HC and LC changes in an antibody Fv against the Cohnella WG repeat-containing protein

The target is a WG repeat-containing protein from Cohnella, and the sequence used may be one domain of it.

Target sequence: MEQSTGVFGFLNAKGEWAIPALYEEGYAFSDGLAAVVKDGAVQFIDKTGKPVLETDYDDVGDFSEGLAAFEQDGKYGYINKKGAVVIEPTFDQADAFKNGLAHAIKGGWEGLINAKGAFVVKKAYVSPASSE

Starting Fv, heavy chain (HC) then light chain (LC), each numbered sequentially from its first residue: VH: QVQLVESGGGVVQPGRSLRLSCAASGFTFEDYDMHWVRQAPGKGLEWVAVIKYDGGTKSYIESVKGRFTISRDNSKNTLYLQMNSLRVEDTAVYYCALAEGFIFPTISNWGQGTLVTVSS VL: DVVMTQSPLSLAVTLGQPASISCRSTQSLVYKKDKTFLNWFQQRPGQSPRRLIYKGSKRSSGVPDRFSGSESGTDFTLKISRVEAEDVGLYYCMQNYQYPYTFGQGTKVEIK

Folding the sequences together gives this model.
Amino acid sequence: MEQSTGVFGFLNAKGEWAIPALYEEGYAFSDGLAAVVKDGAVQFIDKTGKPVLETDYDDVGDFSEGLAAFEQDGKYGYINKKGAVVIEPTFDQADAFKNGLAHAIKGGWEGLINAKGAFVVKKAYVSPASSE
Amino acid sequence: QVQLVESGGGVVQPGRSLRLSCAASGFTFEDYDMHWVRQAPGKGLEWVAVIKYDGGTKSYIESVKGRFTISRDNSKNTLYLQMNSLRVEDTAVYYCALAEGFIFPTISNWGQGTLVTVSS
Amino acid sequence: DVVMTQSPLSLAVTLGQPASISCRSTQSLVYKKDKTFLNWFQQRPGQSPRRLIYKGSKRSSGVPDRFSGSESGTDFTLKISRVEAEDVGLYYCMQNYQYPYTFGQGTKVEIK
């Protein structure tokens, strides 16, 4: 993690603060929400700066196509914008959804999953740690 | 399956330049930070540089600032390291590395490395 | 820069016996109260590094459970509960708390 001493906010098109500089880290809006880090936790805010969702996962990504990937205890799943777990954290790796599909790794398989977490294309996967 | 394949290493004289490439596959390249790490022969690992997923944020070890430039082409799933004004102490195997994760990424996967030898 | 110091630098272990490698940081690697930015890598002879442990104690997918990581303050430990022949190689800790990322000097594990 890059350590930053800066305080992040968001500017409007006129260069004025649309969202005050209140955050340790801030990310671009994606799918209508922006991830920010405050007090070591990831929050998702709307374009007015209002917190929509607070999370306490080991890690969590941006929303894409209504879902955000999260990591908990070394496994990856997905939450919706209300914070409900839509895909349980059973994946060894999981990417953001693009065009209705996400690249993921689970149970010796690698491929593309749909929004219900089912592989639609997959092939055998050999973990680098076990390939020897 | 994550695959990272470095290329562009070779033997060059001090003061010359090389460009390293890393071809990436098996993951959504544009979503992740990428790193270069090097290892001089018989020595330990040394982190060299990072480029964040959006291509805008970069950081380097002090000894290469002004000489090395990390870059990426997300349309080609390729990471680059432009190495100018090479010195003998830059001699190393250079590894491309993926940082898995999102807000709190960690280096997770490494390529096989490409050897750069800087010698008169 | 954060300095990472490993000990021992070399370790000869009998097959089936435990091994323990220490790593010390010159500062805390804990972000807020619960995120530790310390990782362990294995480099077998002639191979590129592989991640064993991340975020202090989390095992990477496919890494055997005989490997474990723990921490106490700025001291970090990699343990191998029962050393196997395939565990021969170099082991590095690395902090990713702040740039530049820094590694320990490495610990060579051999079978005696």
């Amino acid at each position: 993690m890059e350590q930053s001493t800066g305080v992040f906010g968001f500017l409007n098109a006129k260069g004025e603060w649309a969202i005050p500089a209140l955050y340790e880290e801030g990310y671009a809006f994606s799918d209508g929400l922006a991830a920010v880090v405050k007090d070591g936790a990831v929050q998702f805010i709307d374009k007015t700066g209002k917190p929509v969702l607070e999370t306490d996962y080991d890690d969590v990504g941006d929303f894409s196509e209504g879902l955000a990937a999260f990591e908990q205890d070394g496994k990856y799943g997905y939450i919706n914008k209300k914070g409900a777990v839509v895909i349980e954290p059973t994946f060894d790796q999981a990417d953001a959804f693009k065009n209705g599909l996400a690249h993921a790794i689970k149970g010796g398989w690698e491929g593309l999953i749909n929004a219900k977490g089912a592989f639609v294309v997959k092939k055998a996967y050999v973990s680098p740690a076990s390939s020897e | 399956q994550v695959q990272l394949v470095e290329s562009g290493g070779g033997v060059v004289q001090p003061g010359r330049s090389l460009r390293l490439s890393c071809a990436a596959s098996g993951f959504t390249f544009e979503d992740y930070d990428m790193h270069w790490v090097r290892q001089a022969p018989g020595k330990g690992l040394e982190w060299v540089a990072v480029i964040k997923y959006d291509g805008g944020t970069k950081s380097y070890i002090e000894s290469v600032k002004g000489r090395f430039t990390i870059s990426r082409d997300n349309s080609k799933n390729t990471l680059y390291l432009q190495m100018n004004s090479l010195r003998v102490e830059d001699t190393a195997v250079y590894y491309c590395a993926l940082a898995e994760g999102f807000i709190f990424p960690t280096i997770s996967n490494w390529g096989q490395g490409t050897l750069v030898t800087v010698s008169s | 820069d954060v300095v990472m110091t490993q000990s021992p630098l070399s370790l000869a272990v009998t097959l089936g016996q435990p091994a323990s490698i220490s790593c010390r940081s010159t500062q805390s690697l804990v972000y807020k109260k619960d995120k530790t930015f310390l990782n362990w890598f294995q480099q077998r002879p002639g191979q590129s590094p592989r991640r064993l442990i991340y975020k202090g104690s989390k095992r990477s997918s496919g890494v055997p459970d005989r490997f474990s990581g723990s921490e106490s303050g700025t001291d970090f430990t990699l343990k191998i509960s029962r050393v196997e022949a395939e565990d021969v190689g170099l082991y590095y800790c690395m902090q990713n708390y702040q740039y530049p990322y820094t590694f320990g000097q490495g610990t060579k594990v051999e079978i005696k």

Nobody has measured binding here; every structure and every effect described below is what a structure prediction model computes.

The first mutant carries LC p.Lys32Gly, in CDR-L1. In the starting design, which is the first reference, Lys32 forms a salt bridge with target Glu24 and rests against target Asp39 and Gly40. The mutant is superior by the score and becomes the reference. Gly32 only grazes Asp39 and Gly40, while LC Lys55 gains a salt bridge with target Asp59. That new bridge may compensate for the lost one, but the contacts don't really explain the gain.

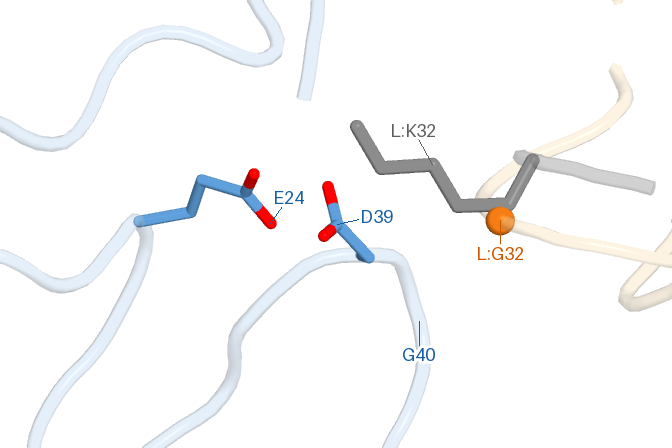
Close-up of LC p.Lys32Gly, with the old side chain in gray, the new one in orange and target Glu24, Asp39 and Gly40 in blue. In every panel, a dashed line is a polar contact in that particular model; the text goes by what most predictions agree on, which may be fewer bonds.

The next mutant combines HC p.Tyr32Trp + LC p.Tyr31Pro. HC Tyr32, in CDR-H1, hydrogen-bonds to target Gln93 and Asp95 and lies against Asp95. LC Tyr31, in CDR-L1, hydrogen-bonds to target Glu24 and contacts Met1, Glu24, Val37 and Gly40. Predicted binding is far weaker, so the reference stays. The model settles on no reliable placement for either new residue. Proline cannot replace tyrosine's polar hydroxyl, which may contribute, but the pair doesn't show which change matters more.

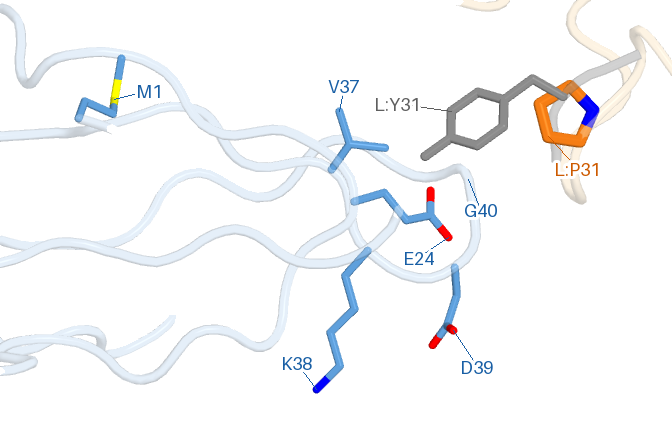
Close-up of LC p.Tyr31Pro with target Met1, Glu24, Val37, Lys38, Asp39 and Gly40.

HC p.Ile103Leu + LC p.Tyr31Thr come next. HC Ile103, in CDR-H3, sits against target Tyr27 and Val42, and its backbone hydrogen-bonds to Asp59. LC Tyr31 has the contacts just described. By the score this mutant is level with the reference, which is kept. Leu103 holds the same neighbors, adds Ala35, and makes backbone hydrogen bonds to Tyr27 and Asp59. Thr31 merely brushes Gly40, and LC Phe37 loses Met1, while HC Tyr53 gains contact with Tyr27. Leucine and isoleucine are similar in size and greasiness, which probably explains why this part of the site changes little.

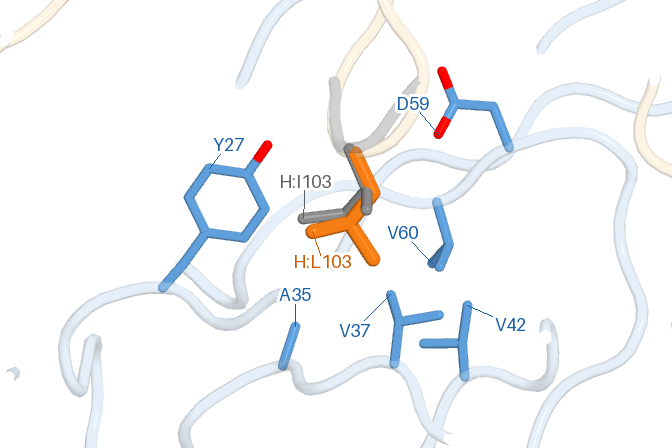
Close-up of HC p.Ile103Leu with target Tyr27, Ala35, Val37, Val42, Asp59 and Val60.

HC p.Asp31Leu stands alone in the following mutant. Asp31, in CDR-H1, forms a salt bridge with target Lys98. The mutant ranks far lower, and the reference is unchanged. No dependable position is predicted for Leu31. Leucine has no charge to offer Lys98, and it puts a greasy side chain among charged target residues; either could contribute.

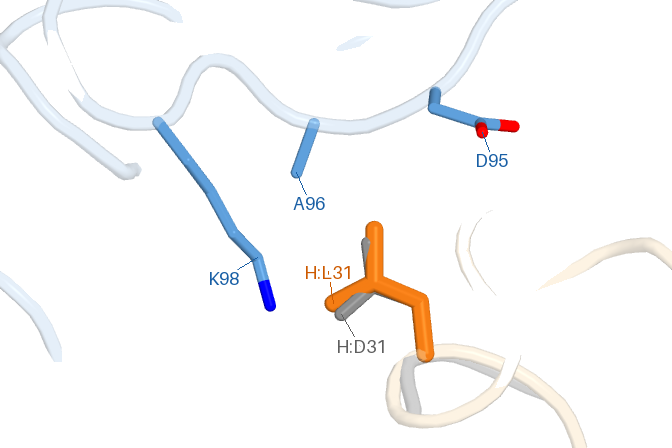
Close-up of HC p.Asp31Leu, the mutant laid onto the earlier design's pose, with target Asp95, Ala96 and Lys98.

Two aromatic residues change together in HC p.Phe102Thr + LC p.Phe37Ile. HC Phe102, in CDR-H3, lies against target Asp59, Val60, Gly61, Ala69, Phe70 and Tyr76, and its backbone hydrogen-bonds to Asp59. LC Phe37, in CDR-L1, touches only Met1. The result is much inferior by the score, and the reference remains. Neither replacement is placed with confidence. Threonine is smaller and more polar than phenylalanine, so it likely fills the broad Phe102 contact poorly, though LC p.Phe37Ile may share the blame.

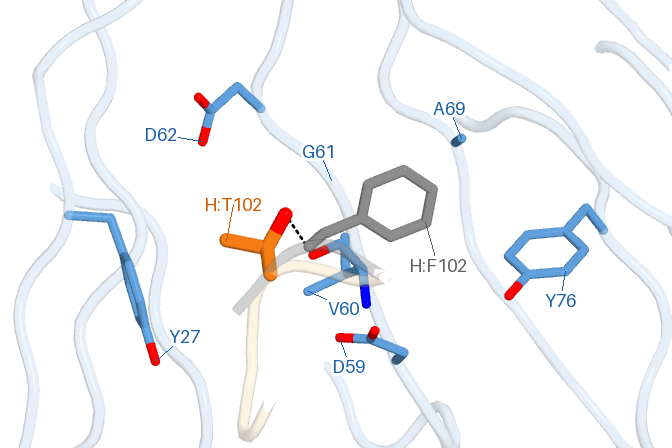
Close-up of HC p.Phe102Thr with target Tyr27, Asp59, Val60, Gly61, Asp62, Ala69 and Tyr76.

In HC p.Glu30Gln + LC p.Gly32Asn, the heavy-chain change is in CDR-H1, where Glu30 forms a salt bridge with target Lys98. LC Gly32 just grazes Asp39 and Gly40. Predicted binding is weaker, and the reference holds. Gln30 has only slight contact with Lys98, and Asn32 rests on Gly40. LC Tyr31 loses its packing against Glu24, and LC Lys35 loses a hydrogen bond to the backbone of Tyr57. A neutral glutamine cannot keep the salt bridge, a plausible part of the loss, but Asn32 is not ruled out.

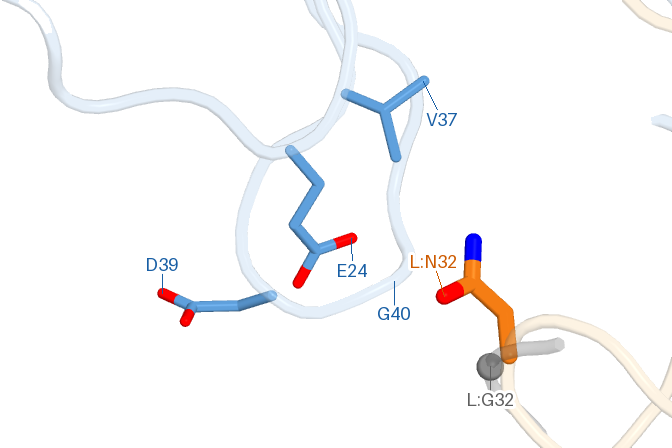
Close-up of LC p.Gly32Asn with target Glu24, Val37, Asp39 and Gly40.

HC p.Gly101Tyr + LC p.Tyr54Phe follow. HC Gly101, in CDR-H3, has faint contact with target Asp59. LC Tyr54, a framework residue, hydrogen-bonds to Glu71 and lies against it. This mutant ranks far below the reference, which does not change. Tyr101 now sits on Gly61, Phe54 has no steady contact, and the whole pose shifts: HC Thr28 loses its hydrogen bonds to Asp95, and HC Tyr32 loses its packing there. Swapping glycine for bulky tyrosine could force such a shift, but the two changes are not separated.

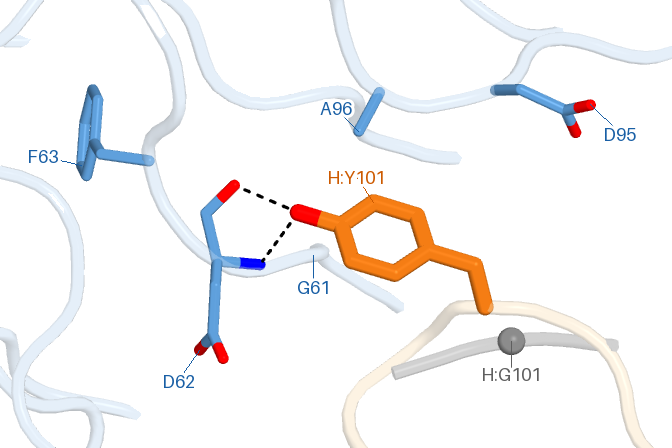
Close-up of HC p.Gly101Tyr, the old binder laid onto the new pose, with target Gly61, Asp62, Phe63, Asp95 and Ala96.

HC p.Ile103Lys + LC p.Tyr31Arg return to two positions already seen. HC Ile103 still contacts target Tyr27 and Val42, with a backbone hydrogen bond to Asp59, and LC Tyr31 still reaches Met1, Glu24, Val37 and Gly40. The mutant is far superior by the score and becomes the new reference. Lys103 contacts Tyr27, Ala35 and Val42, keeps backbone hydrogen bonds to Tyr27 and Asp59, and adds a salt bridge with Asp62. HC Tyr53 gains contact with Tyr27 and a hydrogen bond to Asp62. Arg31 only skims Glu24 and Gly40, while LC Phe37 loses Met1 and LC Tyr54 loses Glu71. The positive lysine beside negative Asp62 is a likely contributor, but the pair shares the credit.

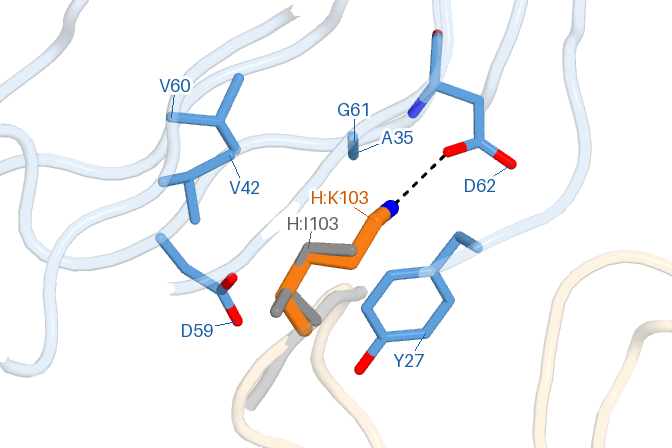
Close-up of HC p.Ile103Lys with target Tyr27, Ala35, Val42, Asp59, Val60, Gly61 and Asp62.

LC p.Thr36Ile changes a CDR-L1 residue that has no steady contact with the target. The score barely distinguishes this mutant from the reference, which stays in place. Ile36 makes no steady contact either, though HC Lys52 now lies against Tyr27. A side chain away from the target probably has little direct influence on it.

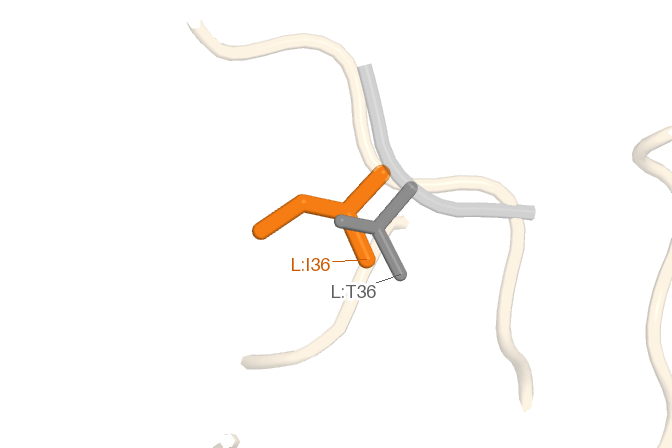
Close-up of LC p.Thr36Ile, with no target residue close enough to be drawn.

HC p.Phe104Asp + LC p.Tyr54Asn are tried next. HC Phe104, in CDR-H3, rests against target Val37, Val42 and Asp59, and its backbone hydrogen-bonds to Asp59. LC Tyr54 now has little more than a passing touch on Glu71. Predicted binding drops a great deal, and the reference is retained. Neither new residue gets a trustworthy placement. Aspartate is small and charged, so it likely cannot replace phenylalanine's greasy contact with the valines; how much Asn54 adds is unknown.

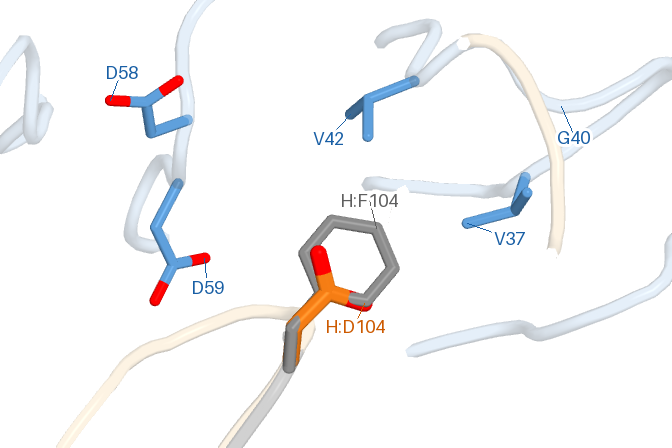
Close-up of HC p.Phe104Asp with target Val37, Gly40, Val42, Asp58 and Asp59.

The same CDR-H3 position changes in HC p.Thr57Ser + HC p.Phe104Lys. Thr57, in CDR-H2, has no steady target contact, and Phe104 keeps the contacts given above. Again the mutant is much inferior by the score and the reference survives. Ser57 also lacks steady contact. Lys104 lies against Asp59, keeps the backbone hydrogen bond there and adds one from its side chain to the backbone of Gly40, but it no longer contacts Val37 or Val42. Losing that greasy contact is the likelier reason, since even a positive charge near Asp59 doesn't rescue the mutant.

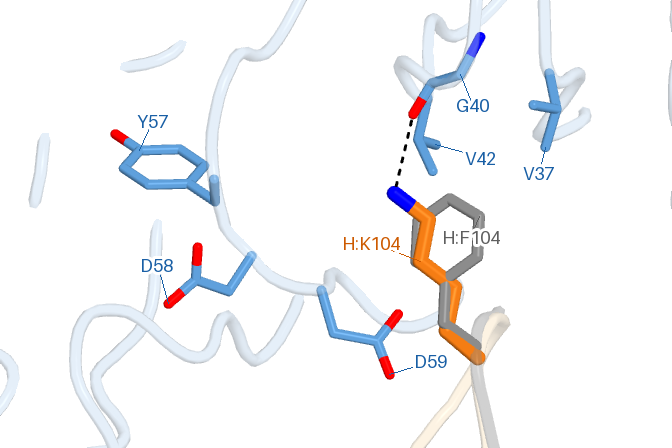
Close-up of HC p.Phe104Lys with target Val37, Gly40, Val42, Tyr57, Asp58 and Asp59.

HC p.Thr57Lys + HC p.Lys103Ile puts the original isoleucine back into CDR-H3. Thr57 still has no steady contact, while Lys103 has its salt bridge with Asp62, its backbone hydrogen bonds to Tyr27 and Asp59, and its packing against Tyr27, Ala35 and Val42. This mutant is inferior by the score, leaving the reference as it is. Ile103 keeps the packing and those hydrogen bonds and gains a backbone-to-backbone one with Val60, but the salt bridge is gone. Lys57 only brushes Met1 and Glu2. An uncharged isoleucine cannot pair with Asp62, which may explain the drop, although Lys57 could also matter.

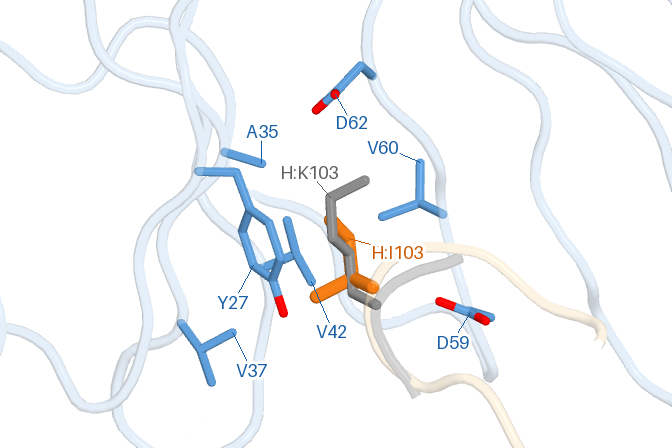
Close-up of HC p.Lys103Ile with target Tyr27, Ala35, Val37, Val42, Asp59, Val60 and Asp62.

HC p.Gly26Phe is in CDR-H1, where Gly26 lightly touches target His103 and Glu110. The mutant ranks about level with the reference, and no replacement is made. Phe26 finds no steady contact, so the added bulk seems to bring no new grip on the target.

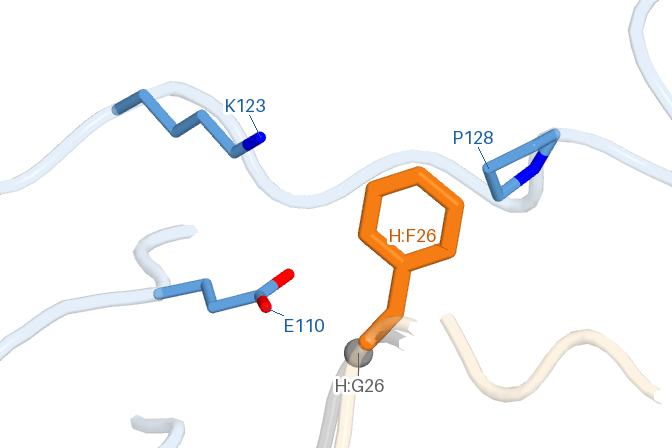
Close-up of HC p.Gly26Phe with target Glu110, Lys123 and Pro128.

Position 26 changes again in HC p.Gly26Asp + HC p.Phe102Pro. Gly26 has the same light touches, and Phe102 has its broad contact with Asp59, Val60, Gly61, Ala69, Phe70 and Tyr76, plus the backbone hydrogen bond to Asp59. Predicted binding is weaker, and the reference stands. Asp26 has no steady contact. Pro102 reaches only Asp59 and Gly61, and the backbone hydrogen bond is lost. Proline is smaller than phenylalanine and not aromatic, so it probably covers less of this surface, though Asp26 may also contribute.

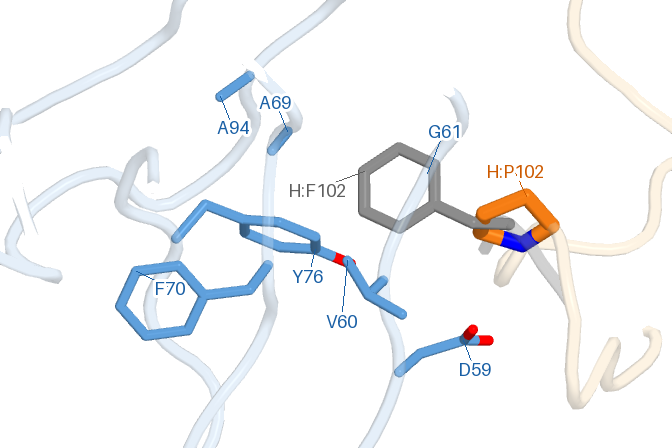
Close-up of HC p.Phe102Pro with target Asp59, Val60, Gly61, Ala69, Phe70, Tyr76 and Ala94.

HC p.Asp31Ala + HC p.Lys52Arg involve CDR-H1 and CDR-H2. Asp31 forms its salt bridge with target Lys98 but also sits near the like charge of Asp95. Lys52 has a faint contact with Tyr27. The mutant is superior by the score and takes over as the reference. Ala31 makes no steady contact. Arg52 forms a salt bridge with Glu25, hydrogen-bonds to the backbone of Gly26 and lies against Tyr27. The pose shifts, and LC Lys58 loses its salt bridge with Asp58. Arginine's positive charge suits Glu25, a likely help. Why Ala31 is tolerated here when Leu31 fared so badly, the contacts don't say.

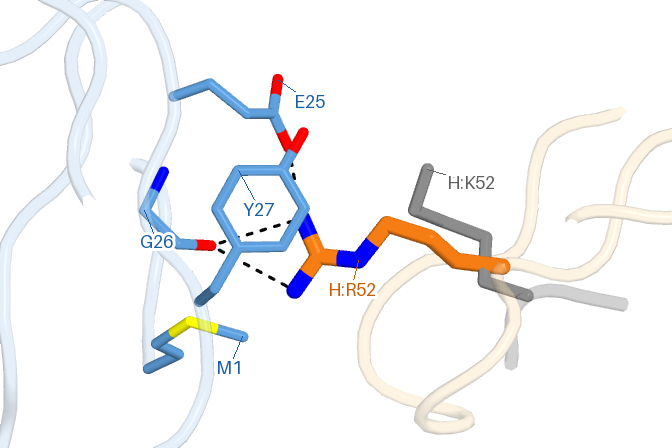
Close-up of HC p.Lys52Arg with target Met1, Glu25, Gly26 and Tyr27.

HC p.Tyr32Asp + HC p.Tyr53Ser remove two tyrosines. Tyr32 hydrogen-bonds to target Gln93 and Asp95; Tyr53, in CDR-H2, contacts Tyr27 and hydrogen-bonds to Asp62. The mutant ranks lower, and the reference is kept. Neither new residue has a steady contact, and the pose shifts. Arg52 loses all its contacts with Glu25, Gly26 and Tyr27, while HC Glu100 gains a hydrogen bond to Gln93 and LC Lys58 regains its bridge to Asp58. Aspartate's negative charge is a poor match for Asp95, and serine is too small to replace tyrosine's aromatic contact; either could contribute.

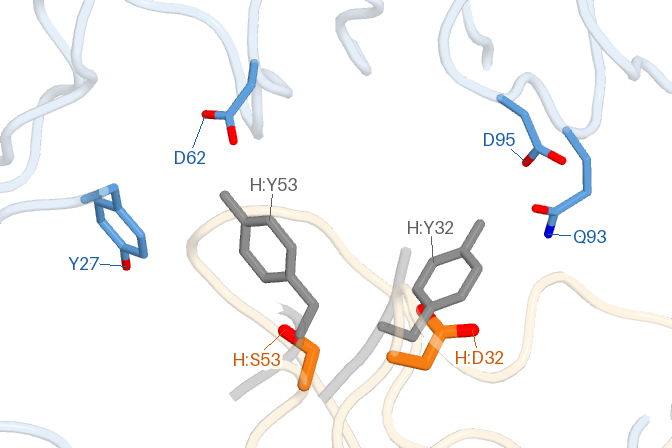
Close-up of HC p.Tyr53Ser and HC p.Tyr32Asp with target Tyr27, Asp62, Gln93 and Asp95.

LC p.Ser61Glu lies in CDR-L2, where Ser61 has slight contact with target Ser127 and Ala129. By the score it is indistinguishable from the reference, which is not replaced. Glu61 hydrogen-bonds to Ser127 and rests on Ala129. These extra contacts at the edge appear to add little to predicted binding.

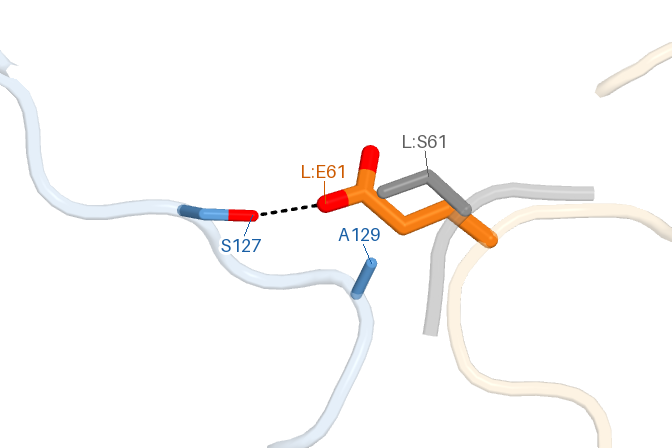
Close-up of LC p.Ser61Glu with target Ser127 and Ala129.

The overall best design is therefore the reference set by HC p.Asp31Ala + HC p.Lys52Arg. Relative to the start it carries HC p.Asp31Ala, HC p.Lys52Arg and HC p.Ile103Lys, with LC p.Tyr31Arg and LC p.Lys32Gly, and it ranks far higher.

Final Fv, HC then LC: VH: QVQLVESGGGVVQPGRSLRLSCAASGFTFEAYDMHWVRQAPGKGLEWVAVIRYDGGTKSYIESVKGRFTISRDNSKNTLYLQMNSLRVEDTAVYYCALAEGFKFPTISNWGQGTLVTVSS VL: DVVMTQSPLSLAVTLGQPASISCRSTQSLVRGKDKTFLNWFQQRPGQSPRRLIYKGSKRSSGVPDRFSGSESGTDFTLKISRVEAEDVGLYYCMQNYQYPYTFGQGTKVEIK

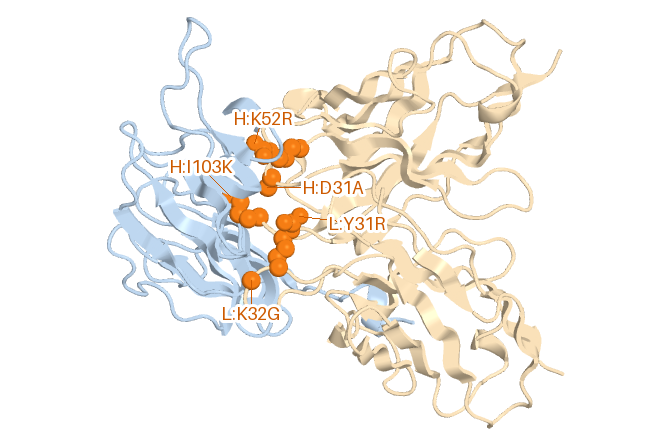
The whole final complex, target in pale blue and binder in pale orange, with side chains that differ from the start shown as orange spheres.

For this target, the predictions favor a CDR-H3 that combines greasy aromatics with one positive charge. HC Phe102 covers the surface around target Val60, Ala69 and Tyr76, and HC Phe104 covers Val37 and Val42. Every replacement tried at either position ranks lower, always alongside a second change. Between them, HC position 103 favors lysine, which can contact Tyr27 and Val42 and pair with Asp62; isoleucine and leucine fit but miss that charge.

In CDR-H2, the predictions favor arginine at 52, near Glu25, and tyrosine at 53, near Tyr27 and Asp62. In CDR-H1, they favor tyrosine at 32, near Gln93 and Asp95, and a negative residue at 30, facing Lys98. Position 31 seems to accept alanine but not leucine. Each of these lessons except the one about leucine rests on paired changes, so it is suggestive rather than settled.

On the light chain, glycine at 32 is favored over lysine, and arginine at 31 belongs to a successful pair although it touches little. Lys35 and Lys55 hold contacts in the final model but are never tested. What the predictions advise against is small or polar residues in place of the CDR-H3 phenylalanines, bulk at HC Gly101, and negative charge facing Asp95. They also suggest that added contacts at the edge, as at LC 61, need not improve the ranking.